Designing a minibinder against arsenate-mycothiol transferase ArsC2

The site on arsenate-mycothiol transferase ArsC2 poses a problem of mixed chemistry. Aromatic rings, valines and prolines, spread over helices and loops, lie alongside charged side chains and backbone groups. A binder has to cover the nonpolar surface without leaving those polar groups cut off from both water and a partner.

Target sequence: MDKVLFVCVHNSARSQMAEAFLNAFGGGGFVAESAGFEPTEINPLVVEVMKEEGIDLSGKKTQSVFDLYKEGRIFSYVITVCEESVEKECPVYPGMTHRLHLPFPDPAKARGSHEEKLAQVRAIRDRIKAVVYEFLEWARSGDVKKLSDFWEIRPVG

Starting design, a minibinder of 76 residues: GLSMREQAIQRMERLGEILLKIFKTDDPENPRIFREVVAEFEDIMKVDRYDKNPDVVFLRFVVQFYMNRFREKVAQ

Here is the predicted structure of the unmutated complex.
């Protein structure tokens, strides 16, 4: 079972959606978790758009990358979805074999009426869903050229 | 005993825990505690600034990240 960790700053939106989609697609020997360096609470707009996918994130807890490290947690893939400045400075999580960087627009920057914000967050959700599906296809196939435009794969070492 | 590297790892883990705690609270002692954390981190860095061990590299980033976030919080 290959373990995937999705990382952002707050674990409130992008990393939560990525975790949920990977686990919902299931099978093939992959399981995901998500964490943040400064965990907060799940974004209510994210809870709302994920319900449209049949996924209930209400009441789901966020967690700390630092706490996972202290617990000795090990992951085969660590995928950063953090803001660009943090992502460029984030070091290798100890013990991981693959580091990937997958930036997505920040749902917290959605603006306008409630419905306009939902539409923006829904678009981000759909992009995350598609990219997580492509990650699973790539990881199972071993065809690194198929995903080269979206991914940097940096083996630990 | 612990090696010098293992001691540095434990010290930085403790600093990370303290920083997370003081970031979440508004205790009037937090600025003094933060100054002690900064001094302790600088002492660790006298030896471990360039250590490439993965745990050291990760913890150095974590402690520095949290120190910067705390500075940003109090500057508001």
């Amino acid at each position: 079972m290959d373990k995937v960790l999705f990382v952002c700053v707050h674990n409130s939106a992008r990393s939560q959606m990525a975790e949920a989609f990977l686990n919902a697609f299931g099978g093939g020997g992959f399981v995901a978790e998500s964490a943040g360096f400064e965990p907060t609470e799940i974004n209510p707009l994210v809870v709302e758009v994920m319900k449209e996918e049949g996924i209930d994130l209400s009441g789901k807890k966020t967690q700390s990358v630092f706490d996972l490290y202290k617990e000795g947690r090990i992951f085969s893939y660590v995928i950063t979805v953090c803001e660009e400045s943090v992502e460029k400075e984030c070091p290798v999580y100890p013990g991981m074999t693959h580091r990937l960087h997958l930036p997505f627009p920040d749902p917290a920057k959605a603006r306008g009426s409630h419905e306009e914000k939902l539409a923006q967050v829904r678009a981000i959700r759909d992009r995350i869903k598609a990219v997580v599906y492509e990650f699973l296809e790539w990881a199972r196939s071993g065809d690194v050229k198929k995903l080269s435009d979206f991914w940097e794969i940096r083996p630990v070492g | 005993g612990l090696s010098m590297r293992e001691q540095a790892i434990q010290r930085m883990e403790r600093l990370g825990e303290i920083l997370l705690k003081i970031f979440k609270t508004d205790d009037p002692e937090n600025p003094r505690i933060f100054r002690e954390v900064v001094a302790e981190f600088e002492d660790i860095m006298k030896v471990d600034r360039y250590d490439k061990n993965p745990d050291v590299v990760f913890l150095r980033f974590v402690v520095q990240f949290y120190m910067n976030r705390f500075r940003e919080k109090v500057a508001q």

Structures and outcomes alike are computed: a prediction, not an assay, decides how each variant ranks.

The starting design meets the target with two helices. Helix 1 lies against the target's helical residues Phe66, Tyr69 and Lys70 and reaches its Glu38. Helix 3 shares that surface and extends over the target loops bearing Phe37 and Cys90 through Pro94. Each variant is made from the baseline, the best design so far, and compared with it.

Variant 1. With F58S, the binder is predicted to associate far less readily than the baseline. Binder Phe58, on helix 3, rests against target Val65, Tyr69, Tyr93 and Pro94, spanning a helix and a loop. With serine there, no reliable bound arrangement emerges. A small polar side chain probably cannot replace the ring's broad nonpolar surface, and the starting design remains the baseline.

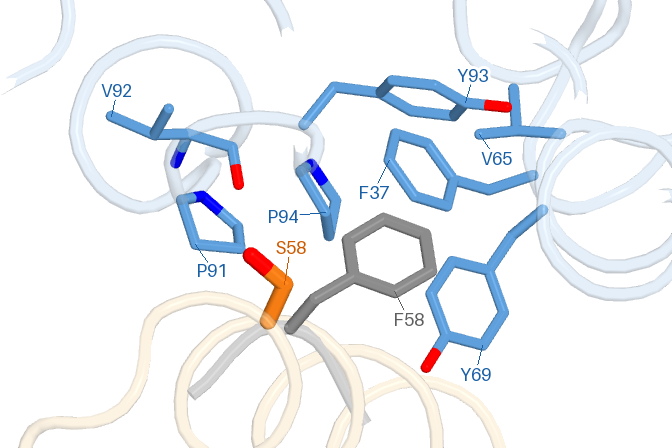
F58S laid onto the earlier design's pose, with the old side chain in gray, the new one in orange and target residues including Val65, Tyr69, Tyr93 and Pro94 in blue. These views use one predicted model apiece and draw its polar contacts as dashes; some don't hold up in repeat predictions, and the text doesn't count them.

Variant 2. For D55L, predicted affinity is sharply down. Binder Asp55, on helix 3, touches target Tyr69 and forms a hydrogen bond to it, whereas the leucine variant cannot be placed on the target with confidence. Leucine is both bulkier and nonpolar, and either difference could be responsible. Aspartate stays.

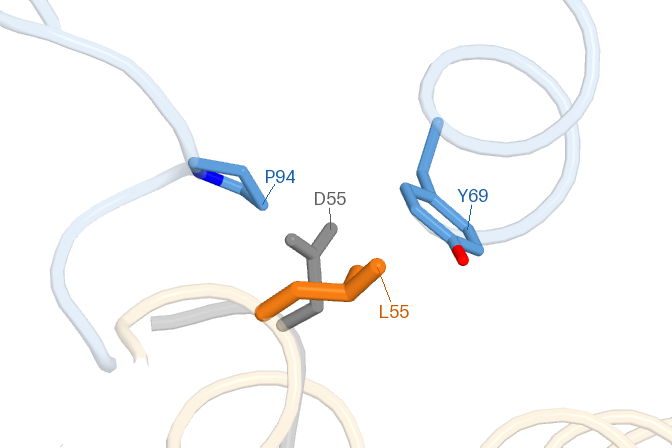
D55L beside target Tyr69 and Pro94.

Variant 3. The computed ranking places Y66N far below the baseline. Binder Tyr66, on helix 3, engages target Phe37 through both packing and a hydrogen bond to its backbone. Asparagine can form hydrogen bonds too, but it is probably too short to make this one and has no ring to pack. The modelled complex becomes uncertain, and the mutation is dropped.

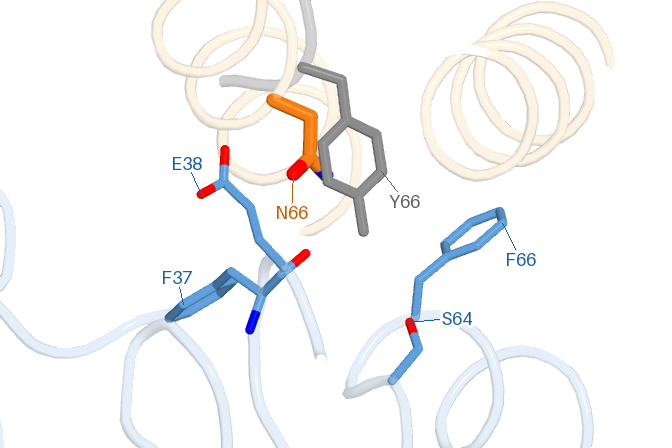
Y66N with target Phe37, Glu38, Ser64 and Phe66.

Variant 4. F58Y is predicted to weaken binding greatly. It adds only a hydroxyl to the binder ring that meets target Val65, Tyr69, Tyr93 and Pro94, yet the variant has no dependable pose. A plausible inference is that this patch offers the hydroxyl neither room nor a partner, so an aromatic ring alone is not enough. Phenylalanine is retained.

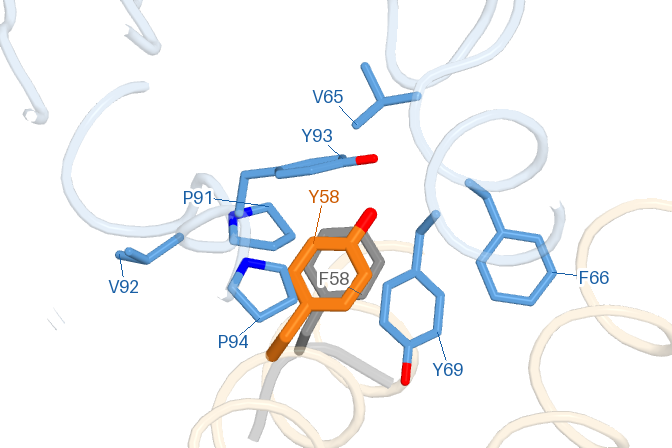
F58Y among target residues including Val65, Tyr69, Tyr93 and Pro94.

Variant 5. In the modelled complex, the variant carrying F23H and F58K binds far less favorably than the baseline. Binder Phe23, on helix 1, originally touches target Glu38, while binder Phe58 covers the patch around target Tyr93. The new structure is too uncertain to assign contacts. Putting a charge on that largely nonpolar patch is a likely cost, although the two effects cannot be separated. Neither mutation is kept.

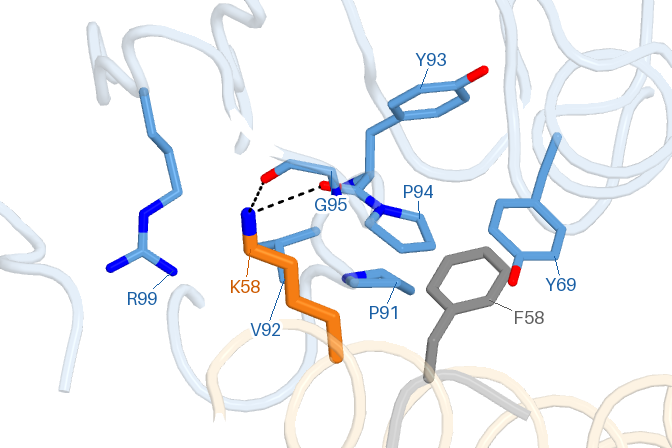
F58K with target residues including Tyr69, Pro91, Tyr93 and Pro94.

Variant 6. The D55W variant is expected to associate far less readily than the baseline and is set aside. Tryptophan replaces the aspartate that bonds to target Tyr69, and no trustworthy pose results. Taken with leucine, this suggests that binder position 55 suits a short polar side chain, though size and charge remain confounded.

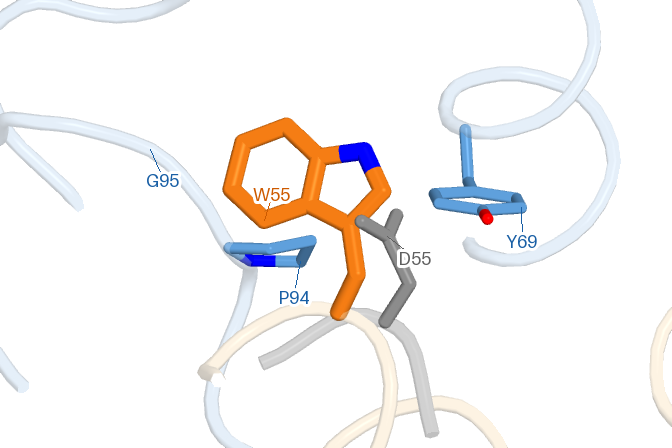
D55W near target Tyr69, Pro94 and Gly95.

Variant 7. With G16M, predicted affinity goes down. Binder Gly16, on helix 1, only grazes target Phe66, and methionine packs against that ring. Elsewhere, binder Glu13 gains a hydrogen bond to target Tyr69, and binder Phe58 and Val62 pick up target Phe66 and Phe37, respectively. However, binder Glu17 and Val62 lose target Phe66, and binder Asp55 loses its hydrogen bond. The long side chain may shift its neighbors at a net cost, and it is not carried forward.

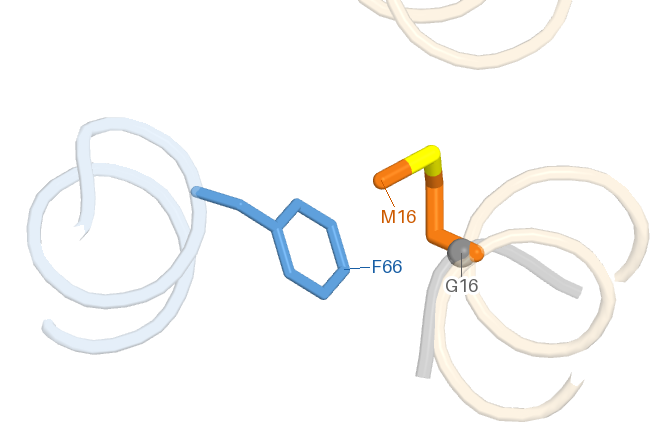
G16M next to target Phe66.

Variant 8. The calculation ranks G16V above the baseline. Valine also packs against target Phe66, and binder Glu13 again bonds to target Tyr69. Binder Phe65 gains contact with target Glu38 as binder Phe23 draws away from it, and binder Val62 leaves target Phe66. This time binder Glu17 and Asp55 keep their interactions, suggesting that a compact side chain fills the space over glycine with less disturbance than methionine. G16V joins the baseline.

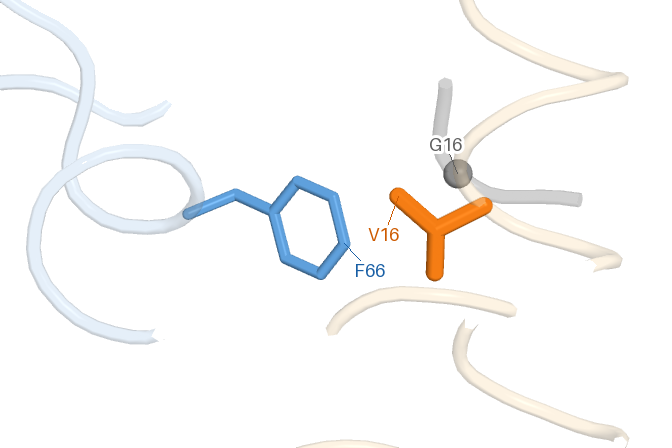
G16V next to target Phe66.

Variant 9. F23L is predicted to strengthen binding. In the current baseline, this helix 1 residue only brushes target Glu38, and leucine does the same. The contacts do not explain the gain. The baseline now carries G16V and F23L.

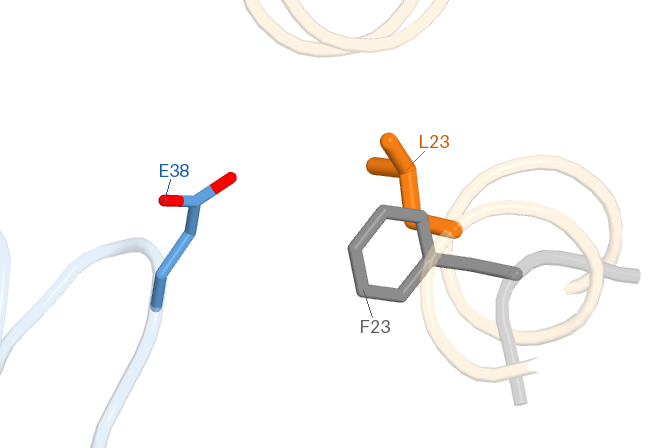
F23L near target Glu38.

Variant 10. As modelled, L20S binds about as favorably as the baseline. Binder Leu20, on helix 1, has only a marginal contact with target Phe66, and serine makes no lasting contact. Meanwhile, binder Glu13 gains packing and a salt bridge with target Lys70, and binder Leu59 meets target Phe66. Either the leucine contributes little or these gains offset its loss. The baseline is unchanged.

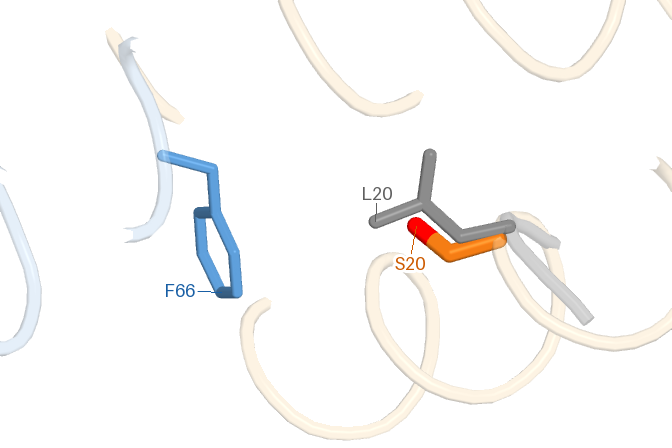
L20S near target Phe66.

Variant 11. With F61Q and V62L together, the binder is predicted to associate more readily than the baseline. Both sit on helix 3. Binder Phe61 lies against target Phe37, Val86, Glu89, Cys90 and Pro91; glutamine keeps only the proline contact but adds a hydrogen bond to the backbone of target Val92. Binder Val62 scarcely reaches target Phe37, whereas the longer leucine packs against target Phe37, Phe66 and Pro91. Binder Phe58 also gains target Pro91 and Val92, binder Phe65 trades target Val86 for Val9, and binder Asp55 loses its hydrogen bond to target Tyr69 and its contact with target Pro94. A polar partner for the loop backbone and fuller nonpolar packing may both help, but neither mutation is tested alone. Both enter the baseline.

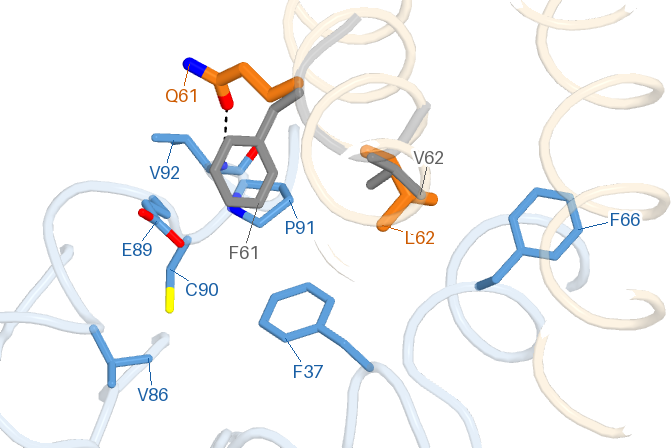
F61Q and V62L with target residues including Phe37, Phe66, Pro91 and Val92.

Variant 12. The prediction places the pair F58M and L62F far below the baseline. At binder position 58, methionine keeps target Tyr69, Tyr93 and Pro94 but gives up Val65, Pro91 and Val92. At position 62, phenylalanine keeps leucine's partners and adds target Val65. Binder Pro54 also loses target Pro94, and binder Phe65 loses target Val9. Moving the ring one helical turn apparently fails to reproduce the original fit, although either mutation could carry the penalty. Both are discarded.

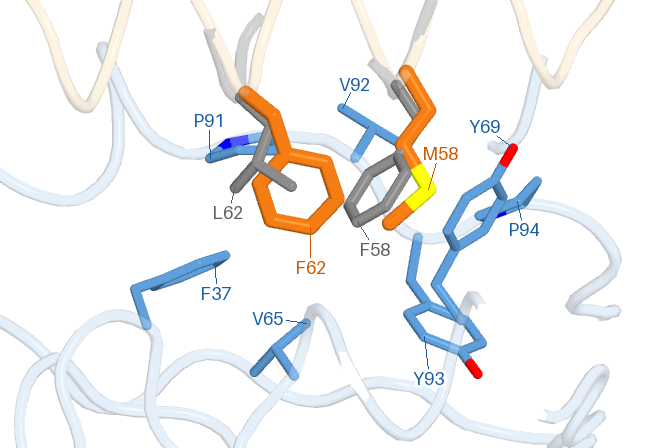
F58M and L62F with target residues including Phe37, Val65, Tyr69 and Pro91.

Variant 13. E17I is predicted to leave binding essentially unchanged. Binder Glu17, on helix 1, touches target Phe66 and forms a salt bridge with target Lys70. Isoleucine keeps the packing but cannot pair with the charge, and binder Phe65 loses target Val9. The salt bridge seems to add little net benefit, as is common where water competes for charged groups. The baseline keeps glutamate.

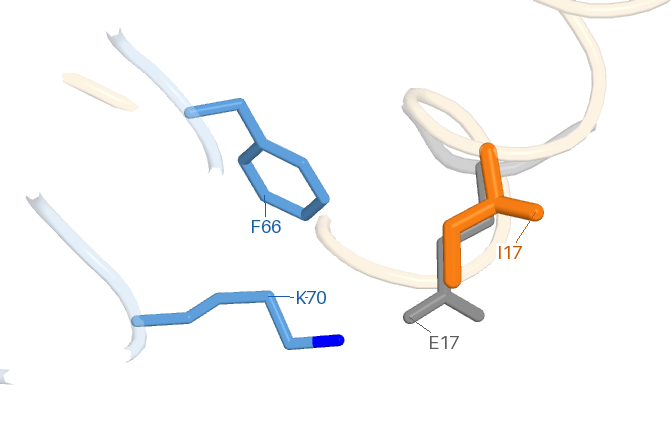
E17I beside target Phe66 and Lys70.

Variant 14. In the computed complex, M67Q binds about as favorably as the baseline. Although this position is on binder helix 3, neither methionine nor glutamine makes a persistent contact with the target, which probably explains why the added polarity has little effect. The mutation is not adopted.

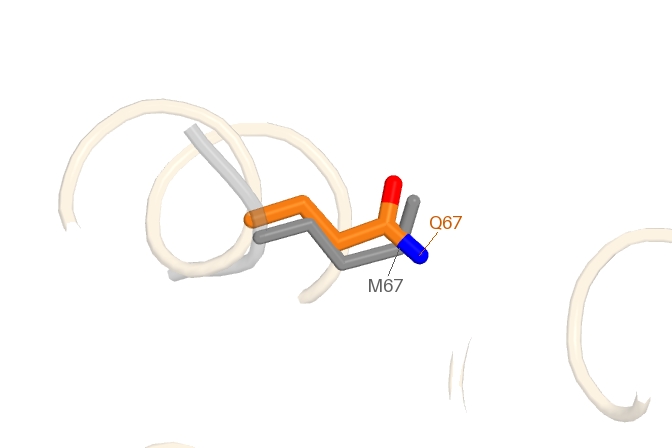
M67Q, with no target residue close enough to be drawn.

Variant 15. The variant combining F58L and L59V is expected to associate far less readily than the baseline. Leucine at binder position 58 holds target Tyr69 and Tyr93 but loses Val65, Pro91, Val92 and Pro94. Next door, shortening binder Leu59 leaves only a glancing contact with target Tyr69. Binder Leu62 and Phe65 also lose target Phe66 and Val9, respectively. Both replacements are hydrophobic, so lost size and shape are the likelier problem, though their shares are unknown. Neither is retained.

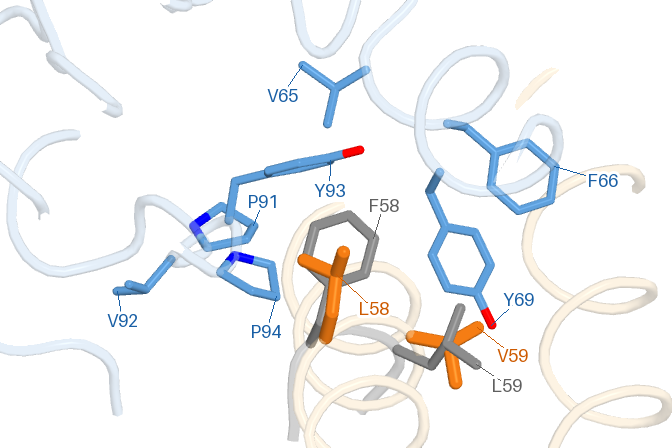
F58L and L59V with target residues including Val65, Phe66, Tyr69 and Tyr93.

Variant 16. For E17L, predicted affinity is about flat. Like isoleucine, leucine stays against target Phe66 and gives up the salt bridge to target Lys70, while binder Phe65 loses target Val9. Here binder Glu13 takes over the pairing with the lysine. Because E17I fares similarly without that replacement, the bridge again appears dispensable. The baseline stands.

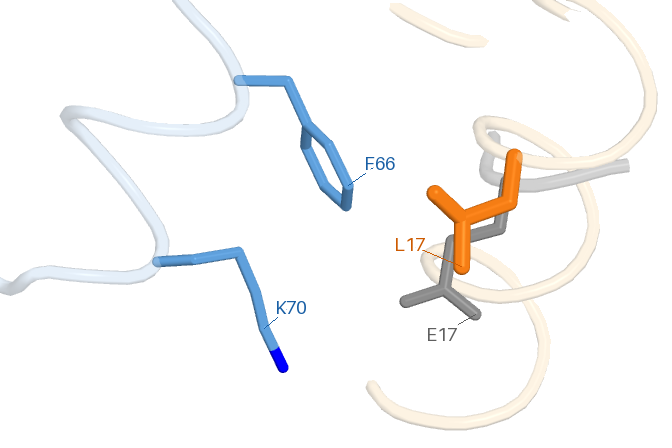
E17L beside target Phe66 and Lys70.

Variant 17. The computed ranking puts F65L roughly level with the baseline. Binder Phe65, on helix 3, contacts target Val9, Phe37, Glu89 and Pro91, of which leucine keeps Phe37 and Pro91. Those shared contacts may be the useful part of this position's packing, and they do not require a ring. Phenylalanine stays in place.

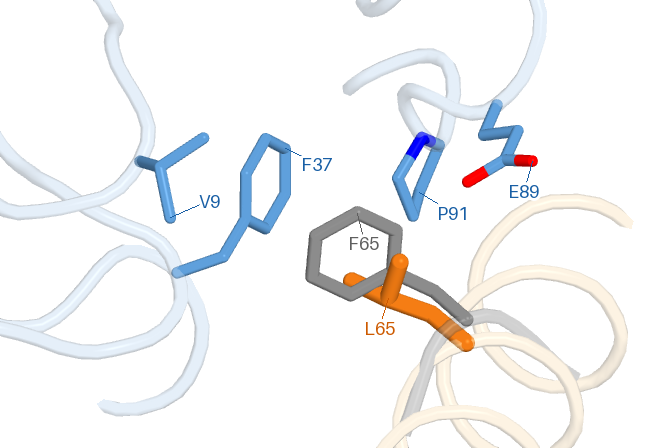
F65L among target Val9, Phe37, Glu89 and Pro91.

Variant 18. L62M with F65Y is predicted to leave binding much the same. Methionine preserves leucine's contacts with target Phe37, Phe66 and Pro91. Tyrosine keeps target Phe37 and Pro91, loses Val9 and Glu89, and adds packing and a hydrogen bond with Glu38. The preserved nonpolar contacts probably account for the tie, though opposing effects could also cancel. The pair is not carried forward.

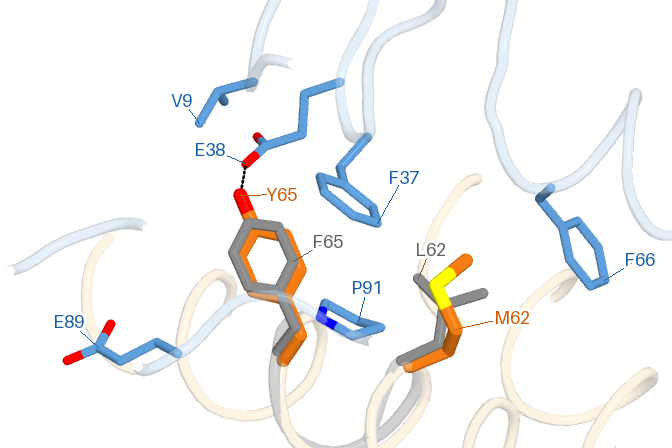
L62M and F65Y with target residues including Phe37, Glu38, Phe66 and Pro91.

Variant 19. As modelled, Q7R binds about as favorably as the baseline. Neither side chain at this helix 1 position stays in contact with the target, so the added positive charge appears to find no partner there. Binder Phe65 loses target Val9 without evident cost, and glutamine is kept.

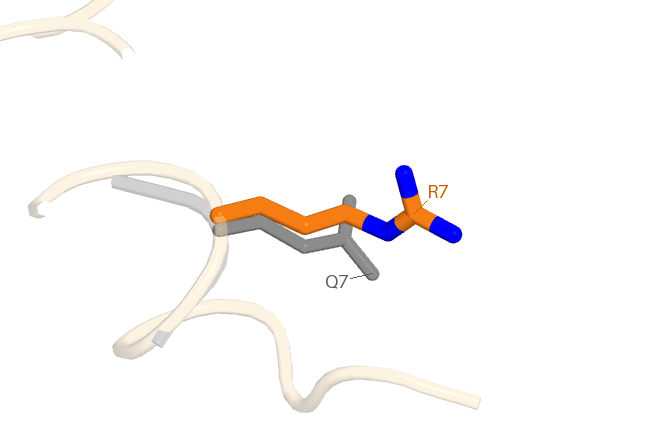
Q7R, with no target residue near enough to appear.

The best design overall is variant 11, which carries G16V, F23L, F61Q and V62L. It is predicted to bind far better than the starting design, and its interface is modelled with confidence.

Final sequence: GLSMREQAIQRMERLVEILLKILKTDDPENPRIFREVVAEFEDIMKVDRYDKNPDVVFLRQLVQFYMNRFREKVAQ

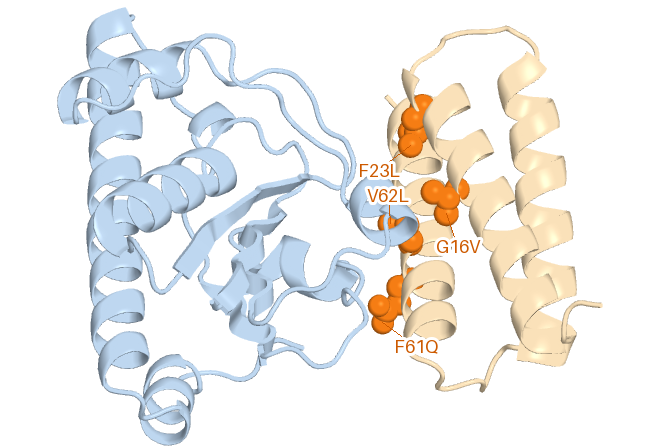
The whole final complex, with the target in pale blue, the binder in pale orange and the side chains that differ from the start as orange spheres.

The predictions favor an interface carried mainly by binder helix 3, with phenylalanine at position 58 spanning target Val65, Tyr69 and the loop from Pro91 to Pro94. Every variant that replaces this ring ranks far lower, although only serine and tyrosine are tested alone. They also favor binder Tyr66, which reaches target Phe37 and bonds to its backbone, and binder Asp55 beside target Tyr69. The aspartate's hydrogen bond is absent from the final design, so its small size or polarity may matter more than that bond.

Around these residues, the predictions favor a compact valine at binder position 16 against target Phe66, and binder Gln61 with Leu62, a pair that combines a bond to the backbone of target Val92 with packing on target Phe37, Phe66 and Pro91. Leucine is preferred to phenylalanine at binder position 23, for reasons the contacts do not reveal. Binder position 65 accepts several side chains that cover target Phe37 and Pro91, and binder positions 7, 17, 20 and 67 tolerate the mutations tried. The changes to avoid, on these predictions, are replacing binder Phe58, putting a bulky hydrophobic residue at 55, shortening binder Tyr66 to a small polar residue, and using a side chain as long as methionine at 16.